# Designing a minibinder for shikimate kinase

The target is shikimate kinase from an Alphaproteobacteria bacterium.

Target sequence: MAVEENLKSGILSSLTKPVALVGMMGAGKSHVGRELAEILGLKIYDSDKVIEDKAGQSVADIFKNFGEKKFRGAEHNTIIELLQRGPCIIATGGGALINPKTLEVLKKGSIMIWLDADFETLWERVQKSQTRPLLQTDNPEKKLKSLMQDRHPLYAQSHIHFKMNAGSQQQAHEALIKALYEYLNIGKV

Starting binder sequence: MSDIDFDDLSEEEKQELIRDAIHEIMYIASKNGGMSQEEFVRELYNFALSFSPAFGEAALEAFR

The predicted pose of the binder on its target:
């Protein structure tokens, strides 16, 4: 619509860096990323898929054959490369911020958007599968909360904290576009 | 279970979820000082299975 077109134009005229989507699984980084890229007319890259294409192997195979340290190094190098491609959308893997070097280059070279999935949504999924606990004897709810809390300091370093709500998909996309526009135009009110 | 129905996802979305599950277990392993490959596969399977049987099987197949 006309309002959406004004927001798109304001974003595109101000955006000089990639937009990087970060967050835990279930946040919909690739789905949201594809929709955002389509709306803005930008290219999208899934960093894990780029790693897989370069290695000729899946993430599972890279980890199985070479371990976490090698994977995180490849991830870091791939993100540096993507950050040099100008305005685009980067959907990051769920653990991309664990390597501090990767976090640092994302902070400096992109606009990081934390797609913050609702704890209750994640918890409901775990409860429905209660006969299959994540770990041995620990309280599953406490473990999920602990994982989310451990990740919060990393995600909180994002430039935009976007809470994923249960609204319609159109309303969610409009809210994300508006948040990005407002971030890029801070001080123009 | 309505938020994730693994069988209804596109192949690209399925692969993303599998990769994200692997990232979650890598994170758990790093917090616990490491994890054997047998332990990793078991934890990955149980984590993905908590969302659906199809996701559990796909995650396990990724490690064949």
């Amino acid at each position: 619509m006309a309002v959406e077109e004004n927001l798109k134009s304001g974003i595109l005229s101000s955006l000089t860096k990639p937009v990087a989507l970060v967050g835990m699984m279930g946040a919909g980084k690739s789905h949201v990323g594809r929709e955002l890229a389509e709306i803005l007319g930008l290219k999208i890259y899934d960093s894990d898929k780029v790693i897989e294409d370069k290695a000729g192997q899946s993430v599972a195979d890279i980890f199985k054959n070479f371990g976490e340290k090698k994977f995180r190094g490849a991830e870091h190098n791939t993100i540096i490369e993507l950050l040099q491609r100008g305005p685009c959308i980067i959907a990051t893997g769920g653990g991309a911020l664990i390597n501090p070097k990767t976090l640092e280059v994302l902070k400096k070279g992109s606009i990081m958007i934390w797609l913050d999935a609702d704890f209750e949504t994640l918890w409901e999924r775990v409860q429905k599968s209660q006969t299959r606990p994540l770990l041995q004897t620990d309280n599953p709810e406490k473990k999920l909360k602990s994982l989310m809390q451990d990740r919060h300091p990393l995600y909180a370093q994002s430039h935009i904290h976007f809470k994923m709500n249960a609204g319609s998909q159109q309303q969610a996309h409009e809210a994300l576009i508006k948040a990005l526009y407002e971030y890029l135009n801070i001080g123009k009110v | 279970m309505s938020d994730i129905d693994f069988d209804d996802l596109s192949e690209e979305e399925k692969q993303e979820l599998i990769r994200d599950a692997i990232h979650e277990i890598m994170y758990i392993a790093s917090k616990n000082g490491g994890m054997s490959q047998e332990e990793f596969v078991r934890e990955l399977y149980n984590f993905a299975l908590s969302f659906s049987p199809a996701f559990g099987e796909a995650a396990l197949e990724a490690f064949r």

All structures and outcomes here come from computation, not from measurement.

## The binder's helix 2 and the middle of helix 1

Does Ser50Leu, in helix 2, disrupt the binder's association with the target?

No, association is predicted to improve. Serine offers only a backbone hydrogen bond to the target's Ser129. Leucine keeps that bond and adds packing against the target's Val126 and Leu135, a nonpolar patch that probably suits it better. This variant becomes the running best.

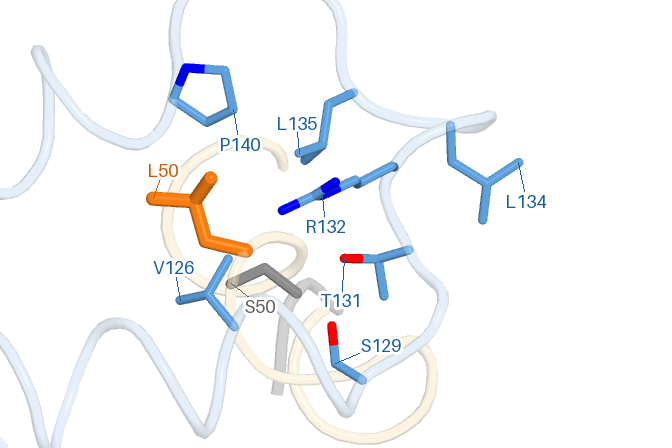
Binder Ser50Leu, with the old side chain gray, the new one orange, and target residues including Val126, Ser129 and Leu135 blue. In every panel, a dashed line is a polar contact in that particular model; only those that persist from model to model count as bonds in the text.

If the running best acquires Tyr27Ser, in helix 1, which way does binding move?

Downward, by prediction. Tyrosine lies against the target's Ile98, Asp150 and Arg151 and hydrogen-bonds to Asp150. Serine only grazes the surface, apparently too short to replace either the ring or its hydroxyl. Tyr27 stays.

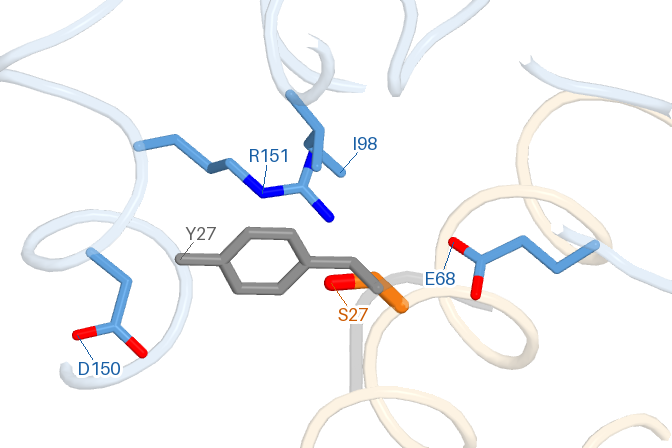
Binder Tyr27Ser with target Glu68, Ile98, Asp150 and Arg151.

Does Arg19His, in helix 1, leave the target more firmly bound than the running best does?

No, it is modelled as bound about as firmly. Arginine forms salt bridges with the target's Asp46 and Glu52. Histidine gives these up, but hydrogen-bonds to Glu52 and still packs against the target's Asp48 and Val59, which seems to suffice. The running best keeps Arg19.

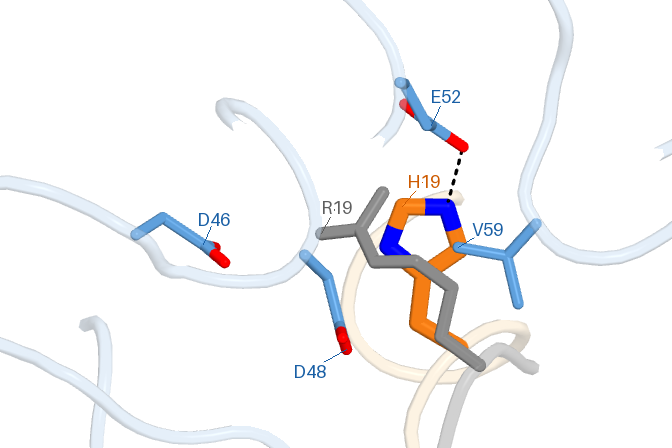
Binder Arg19His with target Asp46, Asp48, Glu52 and Val59.

Would Met26Asn, in helix 1, count as an affinity-maturing mutation?

No, it erodes predicted affinity. Methionine rests against the target's Phe63, Glu68 and Phe71, whereas asparagine reaches only Phe63. A short polar amide is probably a poor substitute for a flexible, nonpolar chain beside these rings. Met26 stays.

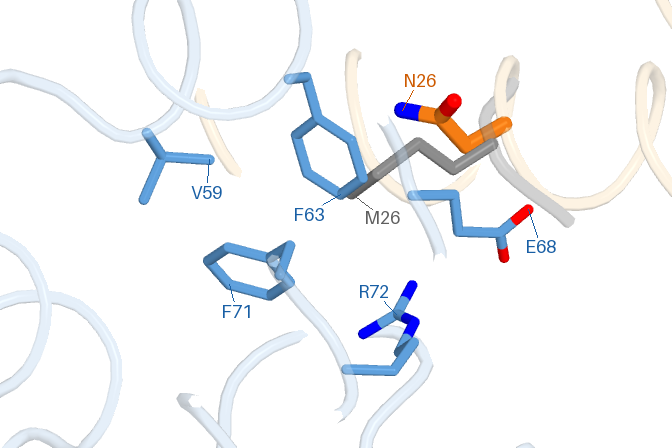
Binder Met26Asn with target Val59, Phe63, Glu68, Phe71 and Arg72.

## The binder's N-terminus and helix 1

Is Glu16Lys, in helix 1, harmful or helpful to the complex?

Very harmful, in the prediction. Glutamate hydrogen-bonds to the target's Ser30 and forms a salt bridge with its Arg34, despite lying near its Asp46. With lysine, no reliable binding arrangement emerges, so there are no new contacts to interpret. Placing a positive charge beside Arg34 is a plausible cause. Glu16 stays.

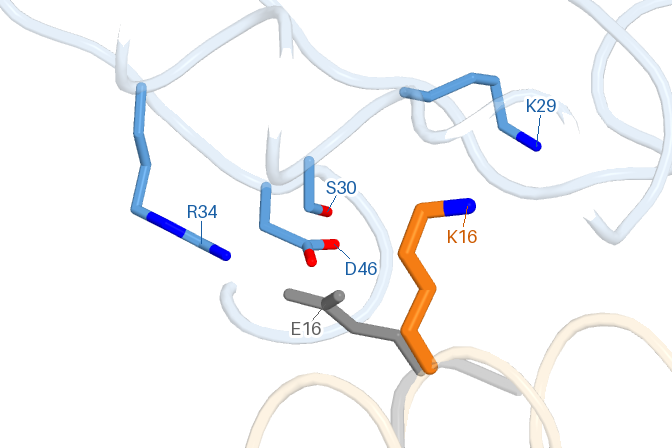
Binder Glu16Lys, laid onto the earlier design's pose, with target Lys29, Ser30, Arg34 and Asp46.

Does Glu12Asp, in helix 1, disrupt association with the target?

No, predicted association is essentially unaffected. Glu12 pairs with the target's Arg34, while the shorter aspartate makes no lasting contact. The binder's Glu16 also loses its bridge to Arg34, and its Arg19 gains one to the target's Asp48. Individual salt bridges here therefore appear dispensable or exchangeable. The mutation is not carried forward.

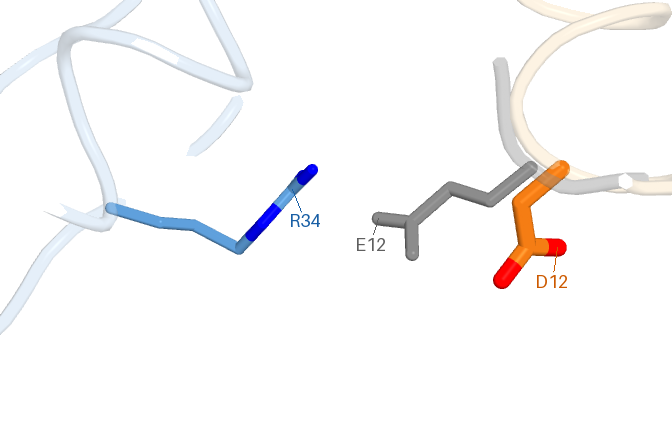
Binder Glu12Asp with target Arg34.

Suppose the running best acquires Met1Tyr, at its N-terminus: where does binding go?

Probably nowhere; the prediction stays flat. Methionine touches the target's Ala27 and Met164. Tyrosine instead lies against the target's Gly26, Ala27 and Thr121 and hydrogen-bonds to the Gly26 backbone. A chain end is often mobile, which may be why the exchange matters little. Met1 stays.

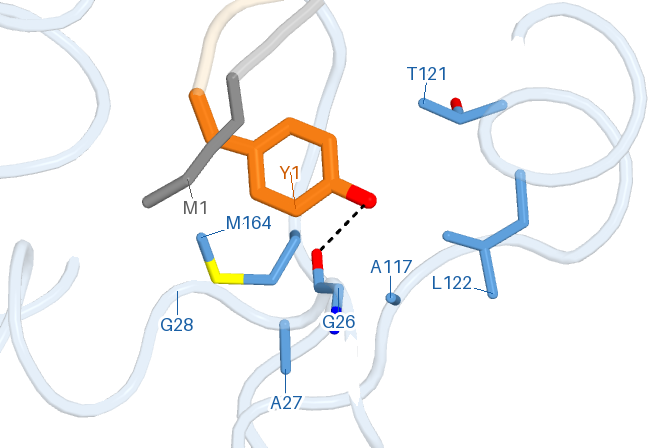
Binder Met1Tyr with target residues including Gly26, Ala27, Thr121 and Met164.

Is the target held more firmly with Met26Arg, in helix 1?

No, less firmly, as computed. Arginine keeps methionine's contacts with the target's Phe63 and Glu68 but loses Phe71, and it forms no salt bridge with Glu68. Both arginine and asparagine give up Phe71, suggesting that this site needs nonpolar character as well as length. Met26 again stays.

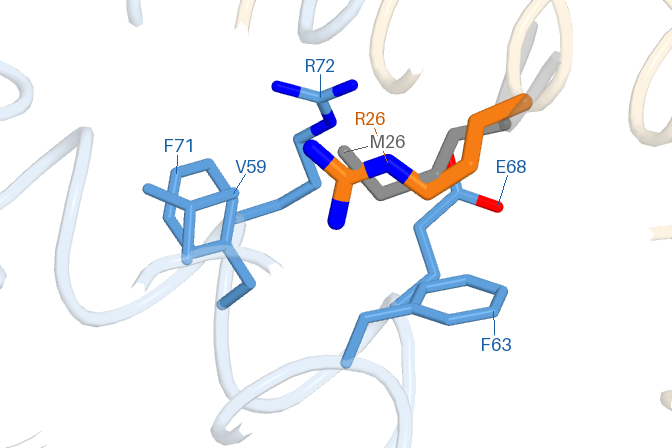
Binder Met26Arg with target Val59, Phe63, Glu68, Phe71 and Arg72.

## Helix 3 and the polar contacts of helix 1

Would Phe55Leu, in helix 3, be considered affinity-maturing?

Yes, predicted affinity rises. Phenylalanine packs against the target's Met25, which leucine only brushes, so the direct contact does not explain the gain. Elsewhere, the binder's Ala21, Ile22 and Glu24 pick up packing with the target's Met25, Val59 and Met24, respectively. The smaller side chain may let helix 1 settle more closely. Leu55 joins Leu50 in the running best.

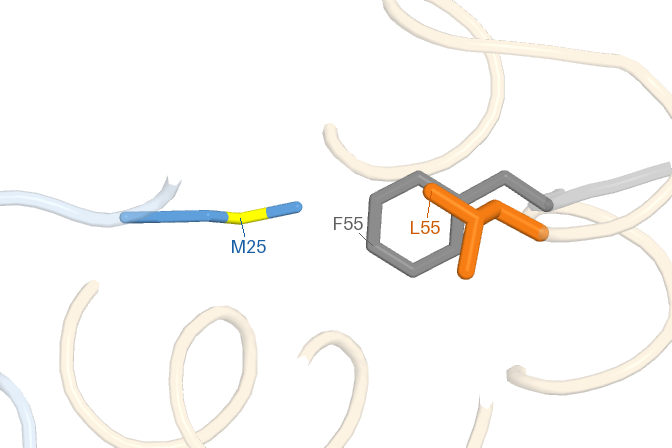
Binder Phe55Leu with target Met25.

Does His23Asn, in helix 1, harm or help the complex?

It is predicted to help. Histidine hydrogen-bonds to the target's Asp48, Arg72 and Gly95 backbone. Asparagine keeps these partners, adds a hydrogen bond to the target's Glu75, and also engages Arg72 through its own backbone. It sheds some packing, including that on the target's Phe71, but a compact amide that both donates and accepts hydrogen bonds seems to fit this polar pocket better. Asn23 enters the running best.

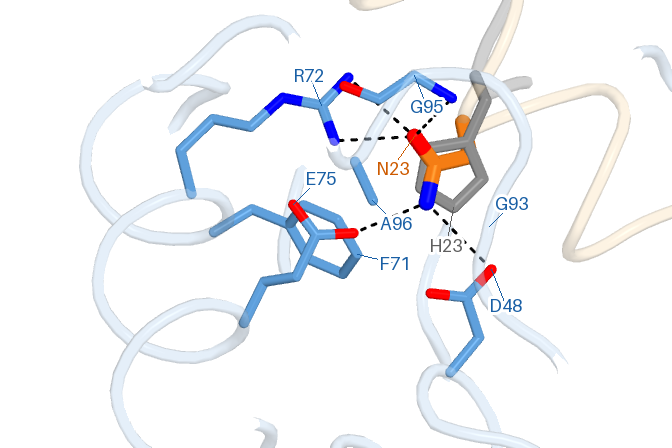
Binder His23Asn with target residues including Asp48, Arg72, Glu75 and Gly95.

Does Glu16Gln, in helix 1, disrupt association with the target?

Yes, predicted association suffers badly. The salt bridge to the target's Arg34 disappears, glutamine only skims the nearby surface, and the binder's Asn23 loses its hydrogen bond to the target's Glu75. Since glutamine is nearly glutamate's size, and lysine also fares badly, the negative charge probably matters. The bridge alone cannot be the explanation, because the Glu12Asp variant loses it without a clear cost. Glu16 is retained.

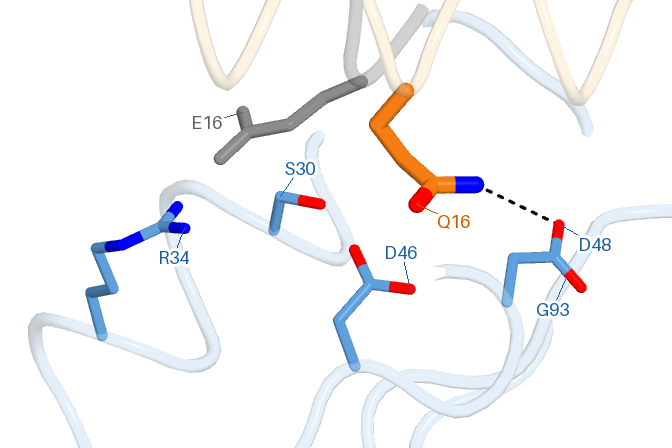
Binder Glu16Gln with target Ser30, Arg34, Asp46, Asp48 and Gly93.

## The binder's helices 2 and 3

If the running best takes on Asn46Phe, in helix 2, which direction does binding move?

Sharply downward, according to the prediction. Asparagine makes only glancing contact with the target's Gln136 and Thr137. Phenylalanine packs against the target's Lys143 and Leu144, but the binder shifts, and its Asp20 and Glu24 lose packing on the target's Met25 and Met24, respectively. The bulky ring seems to win local contact at the expense of the overall fit. Asn46 stays.

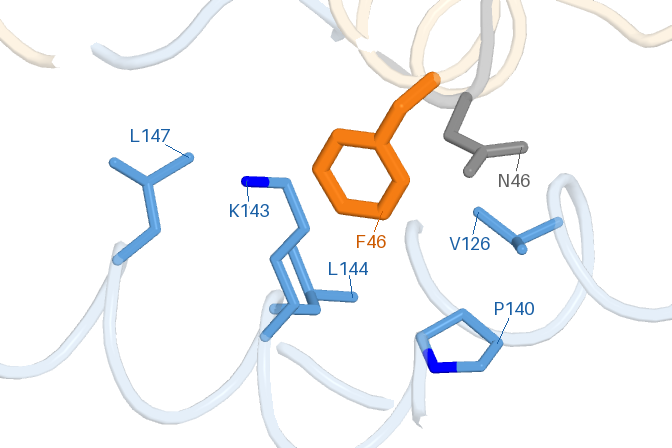
Binder Asn46Phe, with the old binder laid onto the new pose, and target residues including Pro140, Lys143 and Leu144.

Does Asn46Asp, at the same position, give a firmer hold on the target?

No, the expected hold is about the same. Like asparagine, aspartate sits at the fringe, lightly touching the target's Leu135, Thr137 and Lys143 without forming a salt bridge. Together with the phenylalanine variant, this suggests that size matters more than charge here. The running best is unchanged.

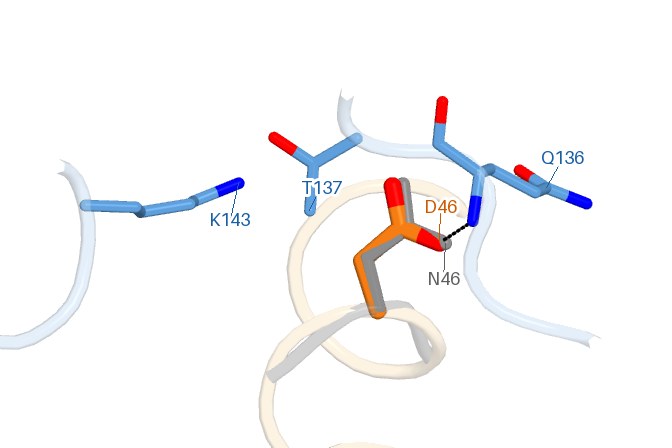
Binder Asn46Asp with target Gln136, Thr137 and Lys143.

Does Phe63Tyr, in the binder's helix 3, mature affinity?

No, computed affinity falls. Both rings pack against the target's Ala60, Phe63 and Lys64, and the tyrosine adds a backbone hydrogen bond to Lys64. These contacts do not account for the decline, though the added hydroxyl finds no hydrogen-bond partner on the target. The binder keeps Phe63.

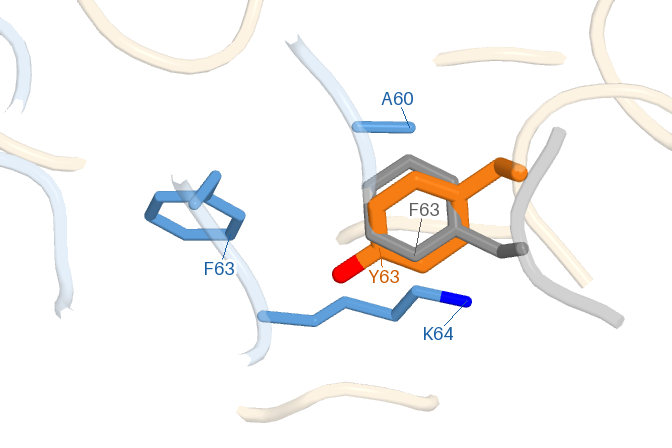
Binder Phe63Tyr with target Ala60, Phe63 and Lys64.

Is Leu55Lys, in helix 3, harmful or helpful to the complex?

It is predicted to be very harmful. Leucine brushes the target's Met25, whereas lysine has no stable contact with the target. The binder shifts, and its Leu17 loses packing on Met25. Since leucine improves on phenylalanine while making little contact, this position probably supports the surrounding nonpolar packing, a role that a charged side chain fills poorly. Leu55 stays.

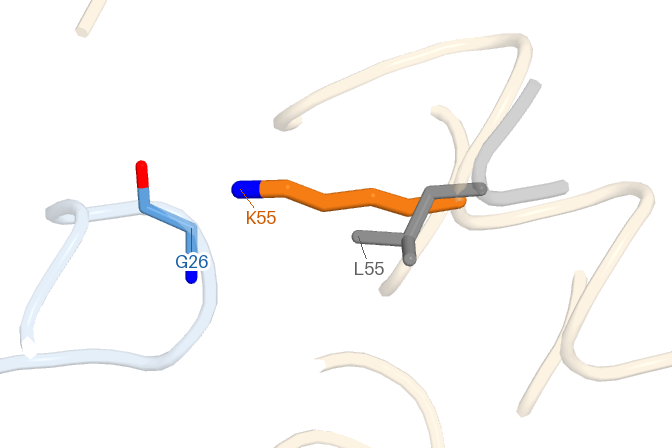
Binder Leu55Lys, with the old binder laid onto the new pose, and target Gly26.

## What this target wants

The best design overall carries Ser50Leu + Phe55Leu + His23Asn. It is predicted to bind far better than the starting binder, with a confidently modelled interface.

Final binder sequence: MSDIDFDDLSEEEKQELIRDAINEIMYIASKNGGMSQEEFVRELYNFALLFSPALGEAALEAFR

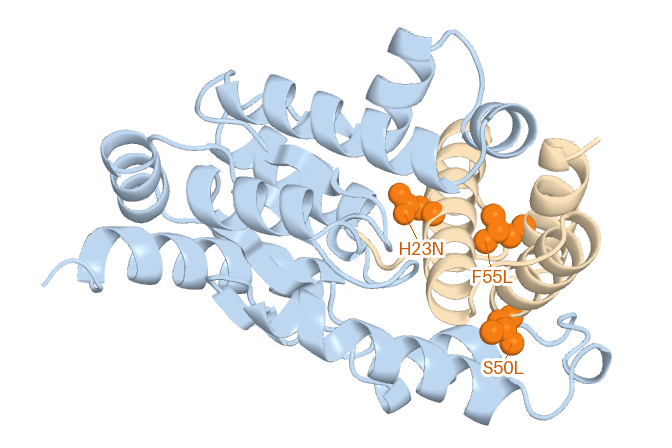
The whole final complex, with the target pale blue, the binder pale orange and the side chains that differ from the start as orange spheres.

Along the binder's helix 1, the predictions favor a negatively charged glutamate at 16, near the target's Arg34, and a compact asparagine at 23, among the target's Asp48, Arg72 and Glu75. They also favor nonpolar methionine at 26, against the target's Phe63 and Phe71, and tyrosine at 27, reaching the target's Ile98 and Asp150.

On the binder's other helices, they favor leucine at 50, against the target's Val126, leucine at 55, near the target's Met25, and phenylalanine over tyrosine at 63. Binder positions 1, 12 and 19 tolerate the substitutions tried, and 46 accepts either asparagine or aspartate.

The predictions argue most strongly against removing or reversing the charge at binder position 16, placing a bulky ring at 46, or putting lysine at 55. They also disfavor polar or charged replacements at 26 and a small side chain at 27.